Student: The target is antigen 43 (Ag43), an Escherichia coli autotransporter, with this sequence: MEGKADNVVLENGGRLDVLTGHTATNTRVDDGGTLDVRNGGTATTVSMGNGGVLLADSGAAVSGTRSDGKAFSIGGGQADALMLEKAVHSR

The starting antibody Fv, with heavy (H:) and light (L:) chains each numbered sequentially, is: VH: EVQLVQSGGGLVKPGGSLRLSCAASGITGRTLLMSWVRQAPGKGLEWVSVIFLGGITNYADSVKGRFTISRDNSKNTLYLQMNSLRAEDTAVYYCAREDVDPYTGDVTDYWGQGTLVTVSS VL: DIQMTQSPSSLSASVGDRVTITCRASQSIFNFLNWYQQKPGKAPKLLIYAARNLQSGVPSRFSGSGSETEFTLTISSLHPDDFATYYCQQLNSDLKYTFGQGTKVEIK

Tutor: The structures here are models, so every effect on binding is a prediction rather than a measurement.

Student: Would H:G54N, H:Y103W and H:V107P together tighten or loosen the grip on the target?

Tutor: Loosen it greatly, the models predict. In the parent sequence, H:Gly54 in CDR-H2 grazes target Ala61 and Gly76. In CDR-H3, H:Tyr103 makes a backbone hydrogen bond to target Arg66, and H:Val107 brushes Ala71. The mutant has no reliable placement on the target. Losing a flexible glycine or adding a rigid proline could distort these loops, but the causes can't be separated. The parent stays.

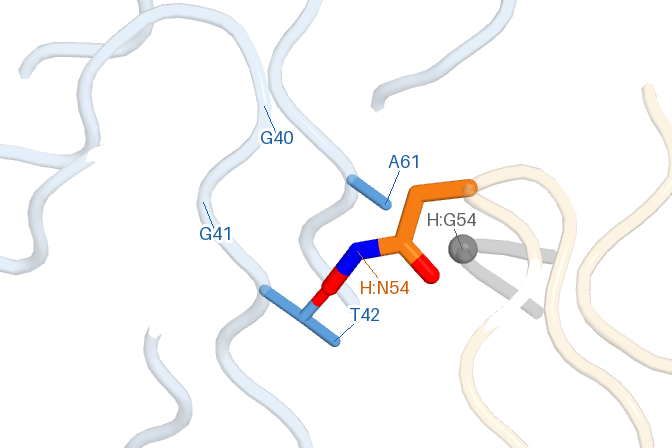
The site of H:G54N beside target Thr42 and Ala61, with old side chains gray, new ones orange and target residues blue. In every panel, a dashed line is a polar contact in that particular model; the description keeps to bonds found in a majority of the models.

Student: Would H:F52W be a gain or a loss for binding?

Tutor: A predicted gain. H:Phe52 in CDR-H2 rests against target Thr44. Tryptophan keeps that contact, spreads over Thr42, Ala61, Val62 and Ser63, and hydrogen-bonds to Ser63. Its broader ring and polar NH seem well suited to these small strand residues, even though H:Thr31 loses a backbone bond to target Ser73. This becomes the parent sequence.

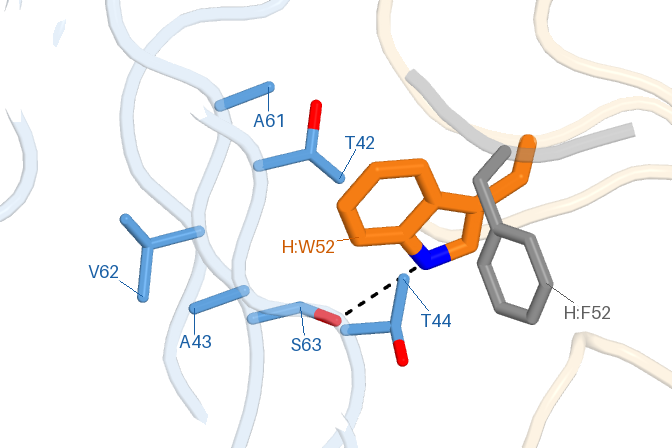
H:F52W with target Thr42, Thr44, Ala61, Val62 and Ser63.

Student: What is the binding consequence of H:D106W with L:Y49W?

Tutor: Decline, and a steep one in the predictions. H:Asp106 in CDR-H3 forms a salt bridge with target Lys70, which the framework residue L:Tyr49 also skims. With both replaced, no dependable complex emerges. Removing the negative charge and crowding the lysine with large rings are both plausible causes. We keep the parent.

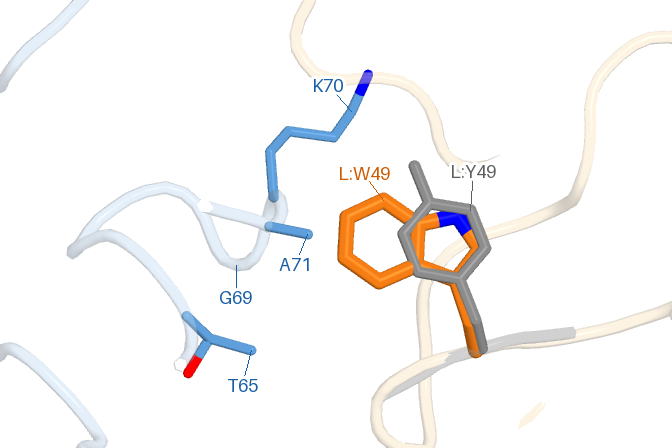
L:Y49W near target Gly69, Lys70 and Ala71, with the mutant laid onto the parent's pose.

Student: Would ordering L:D94L give me a better binder than I have now?

Tutor: No, a much worse one is expected. In the parent's model, L:Asp94 in CDR-L3 makes a salt bridge with target Lys4. Leucine leaves the binding position uncertain. This substitution stands alone, so I infer that a greasy side chain fits this polar spot poorly, though that needn't mean a charge is required. The aspartate stays.

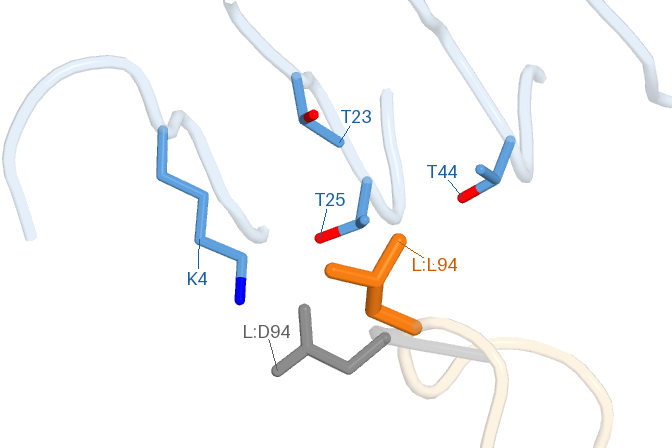
L:D94L overlaid on the parent's pose, near target Lys4, Thr23 and Thr25.

Student: Relative to the parent, is L:L91I with L:N92G a tighter or a looser binder?

Tutor: Tighter, as modelled. Both sit in CDR-L3. L:Ile91 grazes target Thr45, just as leucine does. L:Asn92 hydrogen-bonds to target Asn26 and Thr45, whereas glycine only brushes them and Thr25. Elsewhere, L:Phe30 gains contact with target Val9, and H:Leu53 loses contact with Ser73. Perhaps the loops settle better without the asparagine side chain, but the contacts don't clearly explain the result. Both substitutions carry forward.

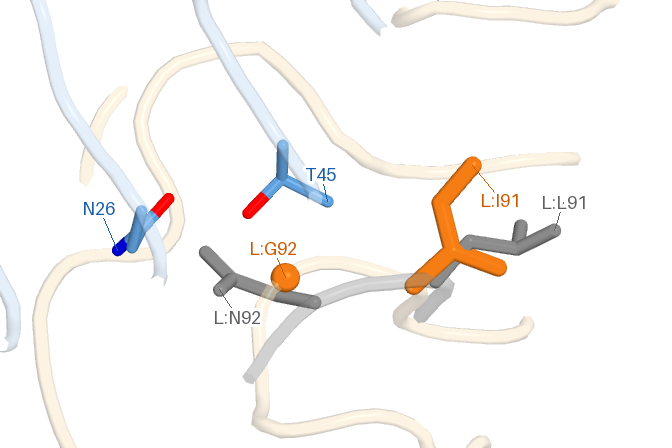
L:N92G and L:L91I beside target Asn26 and Thr45.

Student: Would H:R30I, H:I56V and L:D94N tighten or loosen the grip?

Tutor: Loosen it sharply, by prediction. H:Arg30 in CDR-H1 hydrogen-bonds to target Ser73 and the Gly75 backbone, lies against Gln78 and forms a salt bridge with Asp80. H:Ile56 lightly meets target Thr42, and L:Asp94 pairs with Lys4. The mutant finds no convincing pose. An isoleucine side chain can make none of arginine's polar bonds, so it is a suspect, though not an isolated one. The parent is unchanged.

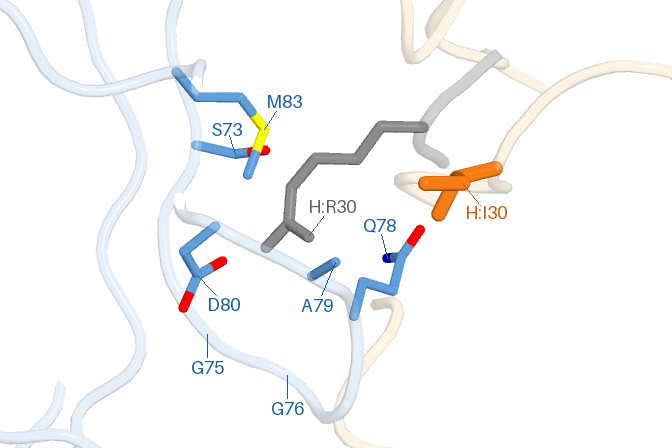
H:R30I superimposed on the parent's pose, with target Ser73, Gly75, Gln78 and Asp80.

Student: Would H:R30W, H:P102V and L:F30L be a gain or a loss?

Tutor: A large predicted loss. Besides H:Arg30 and its polar bonds, this replaces H:Pro102, which leans on target Met83, and L:Phe30 in CDR-L1, which covers target Asn7, Val9, Asn26, Thr27 and Arg28. The new contacts can't be modelled with confidence. Tryptophan lacks the charge, valine frees the backbone and leucine offers no flat ring, so any of them could contribute. None is kept.

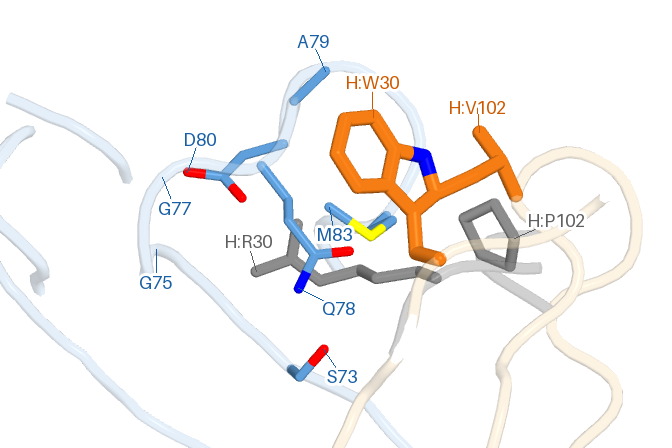
H:R30W and H:P102V laid onto the parent's pose, near target Ser73, Gln78, Asp80 and Met83.

Student: Give me a verdict on L:F30G, L:N53R and L:D94Q together.

Tutor: Decline, computed to be severe. Glycine removes the ring that L:Phe30 lays across the target. L:Asn53 in CDR-L2 hydrogen-bonds to the backbone of target Gly69, and arginine would put a positive charge near neighbouring Lys70. Glutamine is longer than L:Asp94 and has no charge to offer target Lys4. With no trustworthy pose, these remain possible reasons only. The parent stands.

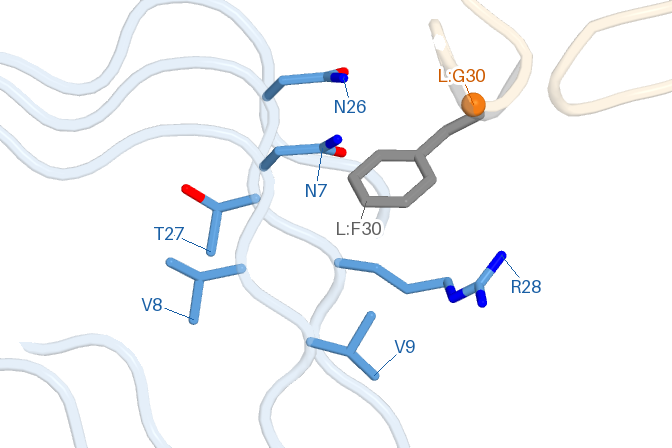
L:F30G placed on the parent's pose, with target Asn7, Val9, Asn26, Thr27 and Arg28.

Student: Would ordering H:T104Q with L:F30Y get me a better binder?

Tutor: No, the prediction is a worse one. H:Thr104 in CDR-H3 makes a backbone hydrogen bond to target Arg66, while glutamine merely skirts Arg66 and Lys70. L:Tyr30 keeps phenylalanine's contacts with target Asn26 and Arg28 but gives up Asn7, Val9 and Thr27. The added hydroxyl may shift the ring off that patch, although either substitution could be responsible. We stay with the parent.

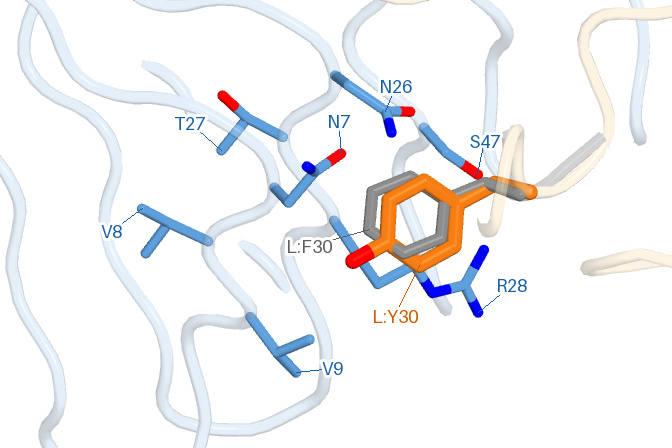
L:F30Y with target Asn7, Val9, Asn26, Thr27 and Arg28.

Student: Is the mutant with H:W52N, L:F32S and L:D94M tighter or looser than the parent?

Tutor: Far looser, the models suggest. H:Trp52 spans the patch around target Thr44 and Ser63, L:Phe32 in CDR-L1 sits against Thr45, Val46, Ser47 and Gly64, and L:Asp94 meets Lys4 and Thr25. The mutant has no settled position. Trading large rings for small polar groups probably sacrifices buried surface, and methionine again puts a nonpolar group at L:94. Nothing carries forward.

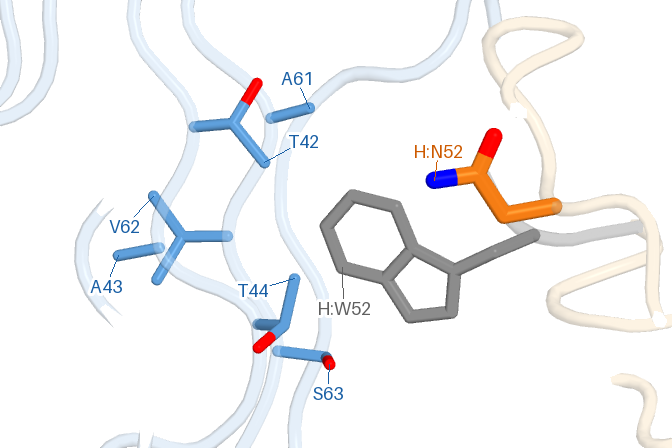
H:W52N overlaid on the parent's pose, with target Thr42, Thr44, Ala61 and Ser63.

Student: Would H:T31L, L:N31H and L:D94N tighten or loosen the grip?

Tutor: Tighten it, according to the models. In CDR-H1, H:Leu31 keeps threonine's backbone hydrogen bond to target Gln78. In CDR-L1, L:Asn31 hydrogen-bonds to target Ser47 and Thr65; histidine keeps the Thr65 bond and lays its ring against both. L:Asn94 gives up the Lys4 salt bridge but makes backbone hydrogen bonds with target Asp6 and Thr25, and a neutral side chain may sit more easily beside Asp6.

Elsewhere, L:Ser28 moves its backbone bond from target Asn26 to Asn7, L:Phe32 trades Gly64 for Asn26, and H:Thr104 loses its bond to Arg66. All three substitutions enter the parent sequence and share the credit. The Lys4 salt bridge looks dispensable here, which suggests that L:D94N's earlier failure owes more to H:R30I or H:I56V.

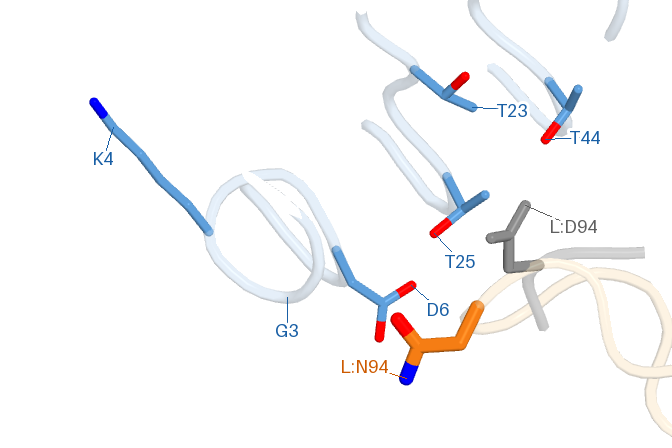
L:D94N among target Lys4, Asp6, Thr23 and Thr25.

Student: Would H:V107I be a gain or a loss?

Tutor: Neither one, as predicted. H:Val107 only grazes target Ala71, and isoleucine's extra carbon makes fuller contact with it. That small hydrophobic addition apparently counts for little, so valine stays.

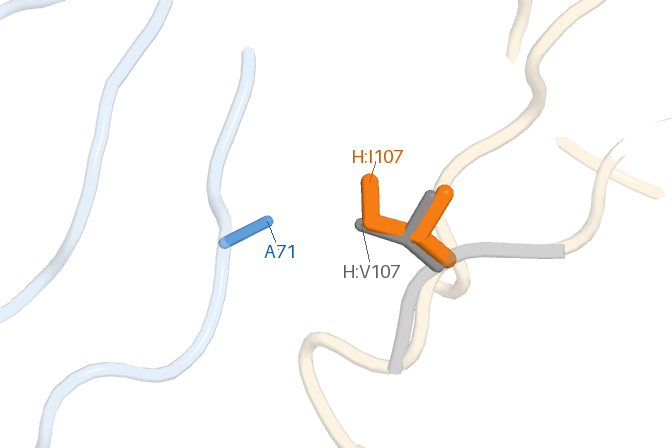
H:V107I next to target Ala71.

Student: What verdict describes H:L53I, H:Y103E and L:Q55A together?

Tutor: Decline, in the computed binding. H:Leu53 in CDR-H2 lightly contacts target Ala61 to Ser63, Ser73 to Gly76, and Gln78, while isoleucine settles on Ala61 alone. H:Tyr103 skims target Arg66 and Met83; glutamate only brushes Arg66, forming no salt bridge. L:55 has no steady contact either way.

H:Leu31 and H:Leu32 gain contacts with target Ser73, but H:Arg30 loses hydrogen bonds to Ser73 and Gly75, and H:Trp52 comes off Thr42. Those indirect losses may explain the result. The parent is retained.

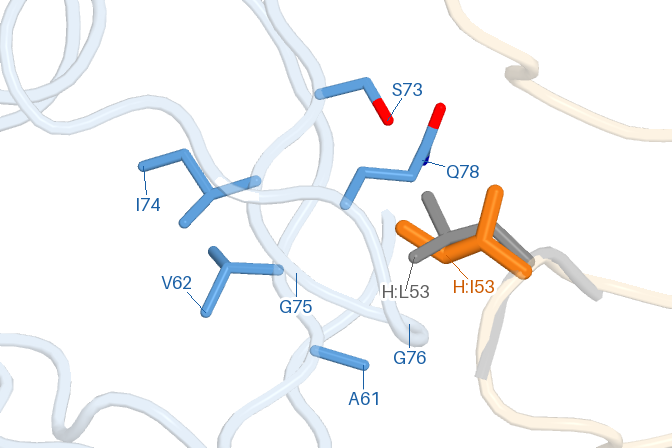
H:L53I with target Ala61, Val62, Ser73, Gly75 and Gln78.

Student: Would ordering H:T104S, L:I91L and L:G92V give me a better binder?

Tutor: No, a far worse one is predicted. The parent's contacts here are all light: H:Thr104 with target Arg66 and Lys70, and L:Ile91 and L:Gly92 around Asn26 and Thr45. Yet the mutant can't be placed reliably. L:Leu91 restores the starting residue and serine is a modest change, so I suspect that branched valine crowds the site or strains the loop, without being able to isolate it. The parent stays.

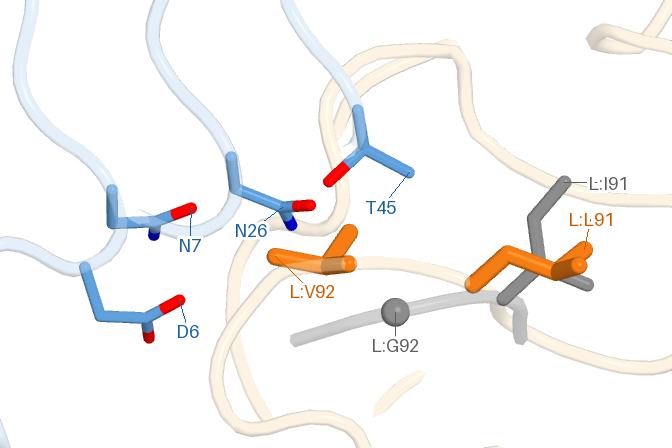
L:G92V and L:I91L superimposed on the parent's pose, near target Asn26 and Thr45.

Student: Against the parent, is H:L31G with H:W52F and L:H31N tighter or looser?

Tutor: Much looser, by prediction, with no credible pose. The parent has H:Leu31 bonding through its backbone to target Gln78, H:Trp52 hydrogen-bonding to Ser63, and L:His31 against Ser47 and Thr65. Phenylalanine and asparagine undo earlier substitutions, and glycine may make CDR-H1 floppier. The H:52 reversal fits tryptophan's earlier advantage, but may not account for the whole drop. None is adopted.

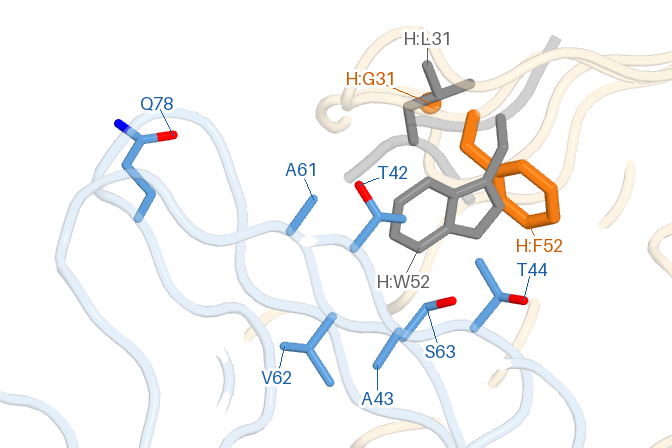
H:W52F and H:L31G with target Thr42, Thr44, Ser63 and Gln78.

Student: Which design is best overall?

Tutor: The one carrying H:T31L, H:F52W, L:N31H, L:L91I, L:N92G and L:D94N. It is predicted to bind far better than the start, with moderate confidence in its interface: VH: EVQLVQSGGGLVKPGGSLRLSCAASGITGRLLLMSWVRQAPGKGLEWVSVIWLGGITNYADSVKGRFTISRDNSKNTLYLQMNSLRAEDTAVYYCAREDVDPYTGDVTDYWGQGTLVTVSS VL: DIQMTQSPSSLSASVGDRVTITCRASQSIFHFLNWYQQKPGKAPKLLIYAARNLQSGVPSRFSGSGSETEFTLTISSLHPDDFATYYCQQIGSNLKYTFGQGTKVEIK

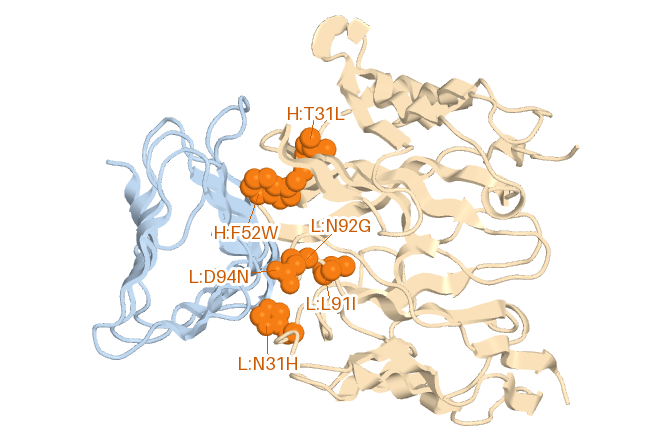
The whole final complex, with the target pale blue, the binder pale orange and side chains that differ from the start as orange spheres.

Student: So what does this target want from a binder?

Tutor: The predictions favor aromatic rings laid across its strands. The clearest case is tryptophan at H:52, covering target Thr42 to Thr44 and Ala61 to Ser63 with a hydrogen bond to Ser63. L:Phe30 lies over target Val9 and Asn26 to Arg28, L:Phe32 over Thr45 to Ser47, and L:His31 against Ser47 and Thr65.

Around these they favor matched polar groups: H:Arg30 for target Ser73 and the nearby loop backbone, H:Asp106 for Lys70, L:Glu68 for Arg28, L:Asn53 for Gly69, and a short, neutral asparagine at L:94 beside Asp6 and Thr25. H:Val100 supplies a small hydrophobic group for target Ala71 and Phe72, and glycine at L:92 is favored together with isoleucine at L:91.

They argue most directly against leucine at L:94. Shrinking the aromatic rings, replacing H:Arg30 or H:Asp106 with hydrophobic residues, and putting valine at L:92 also look unfavorable, though that evidence comes only from combined substitutions.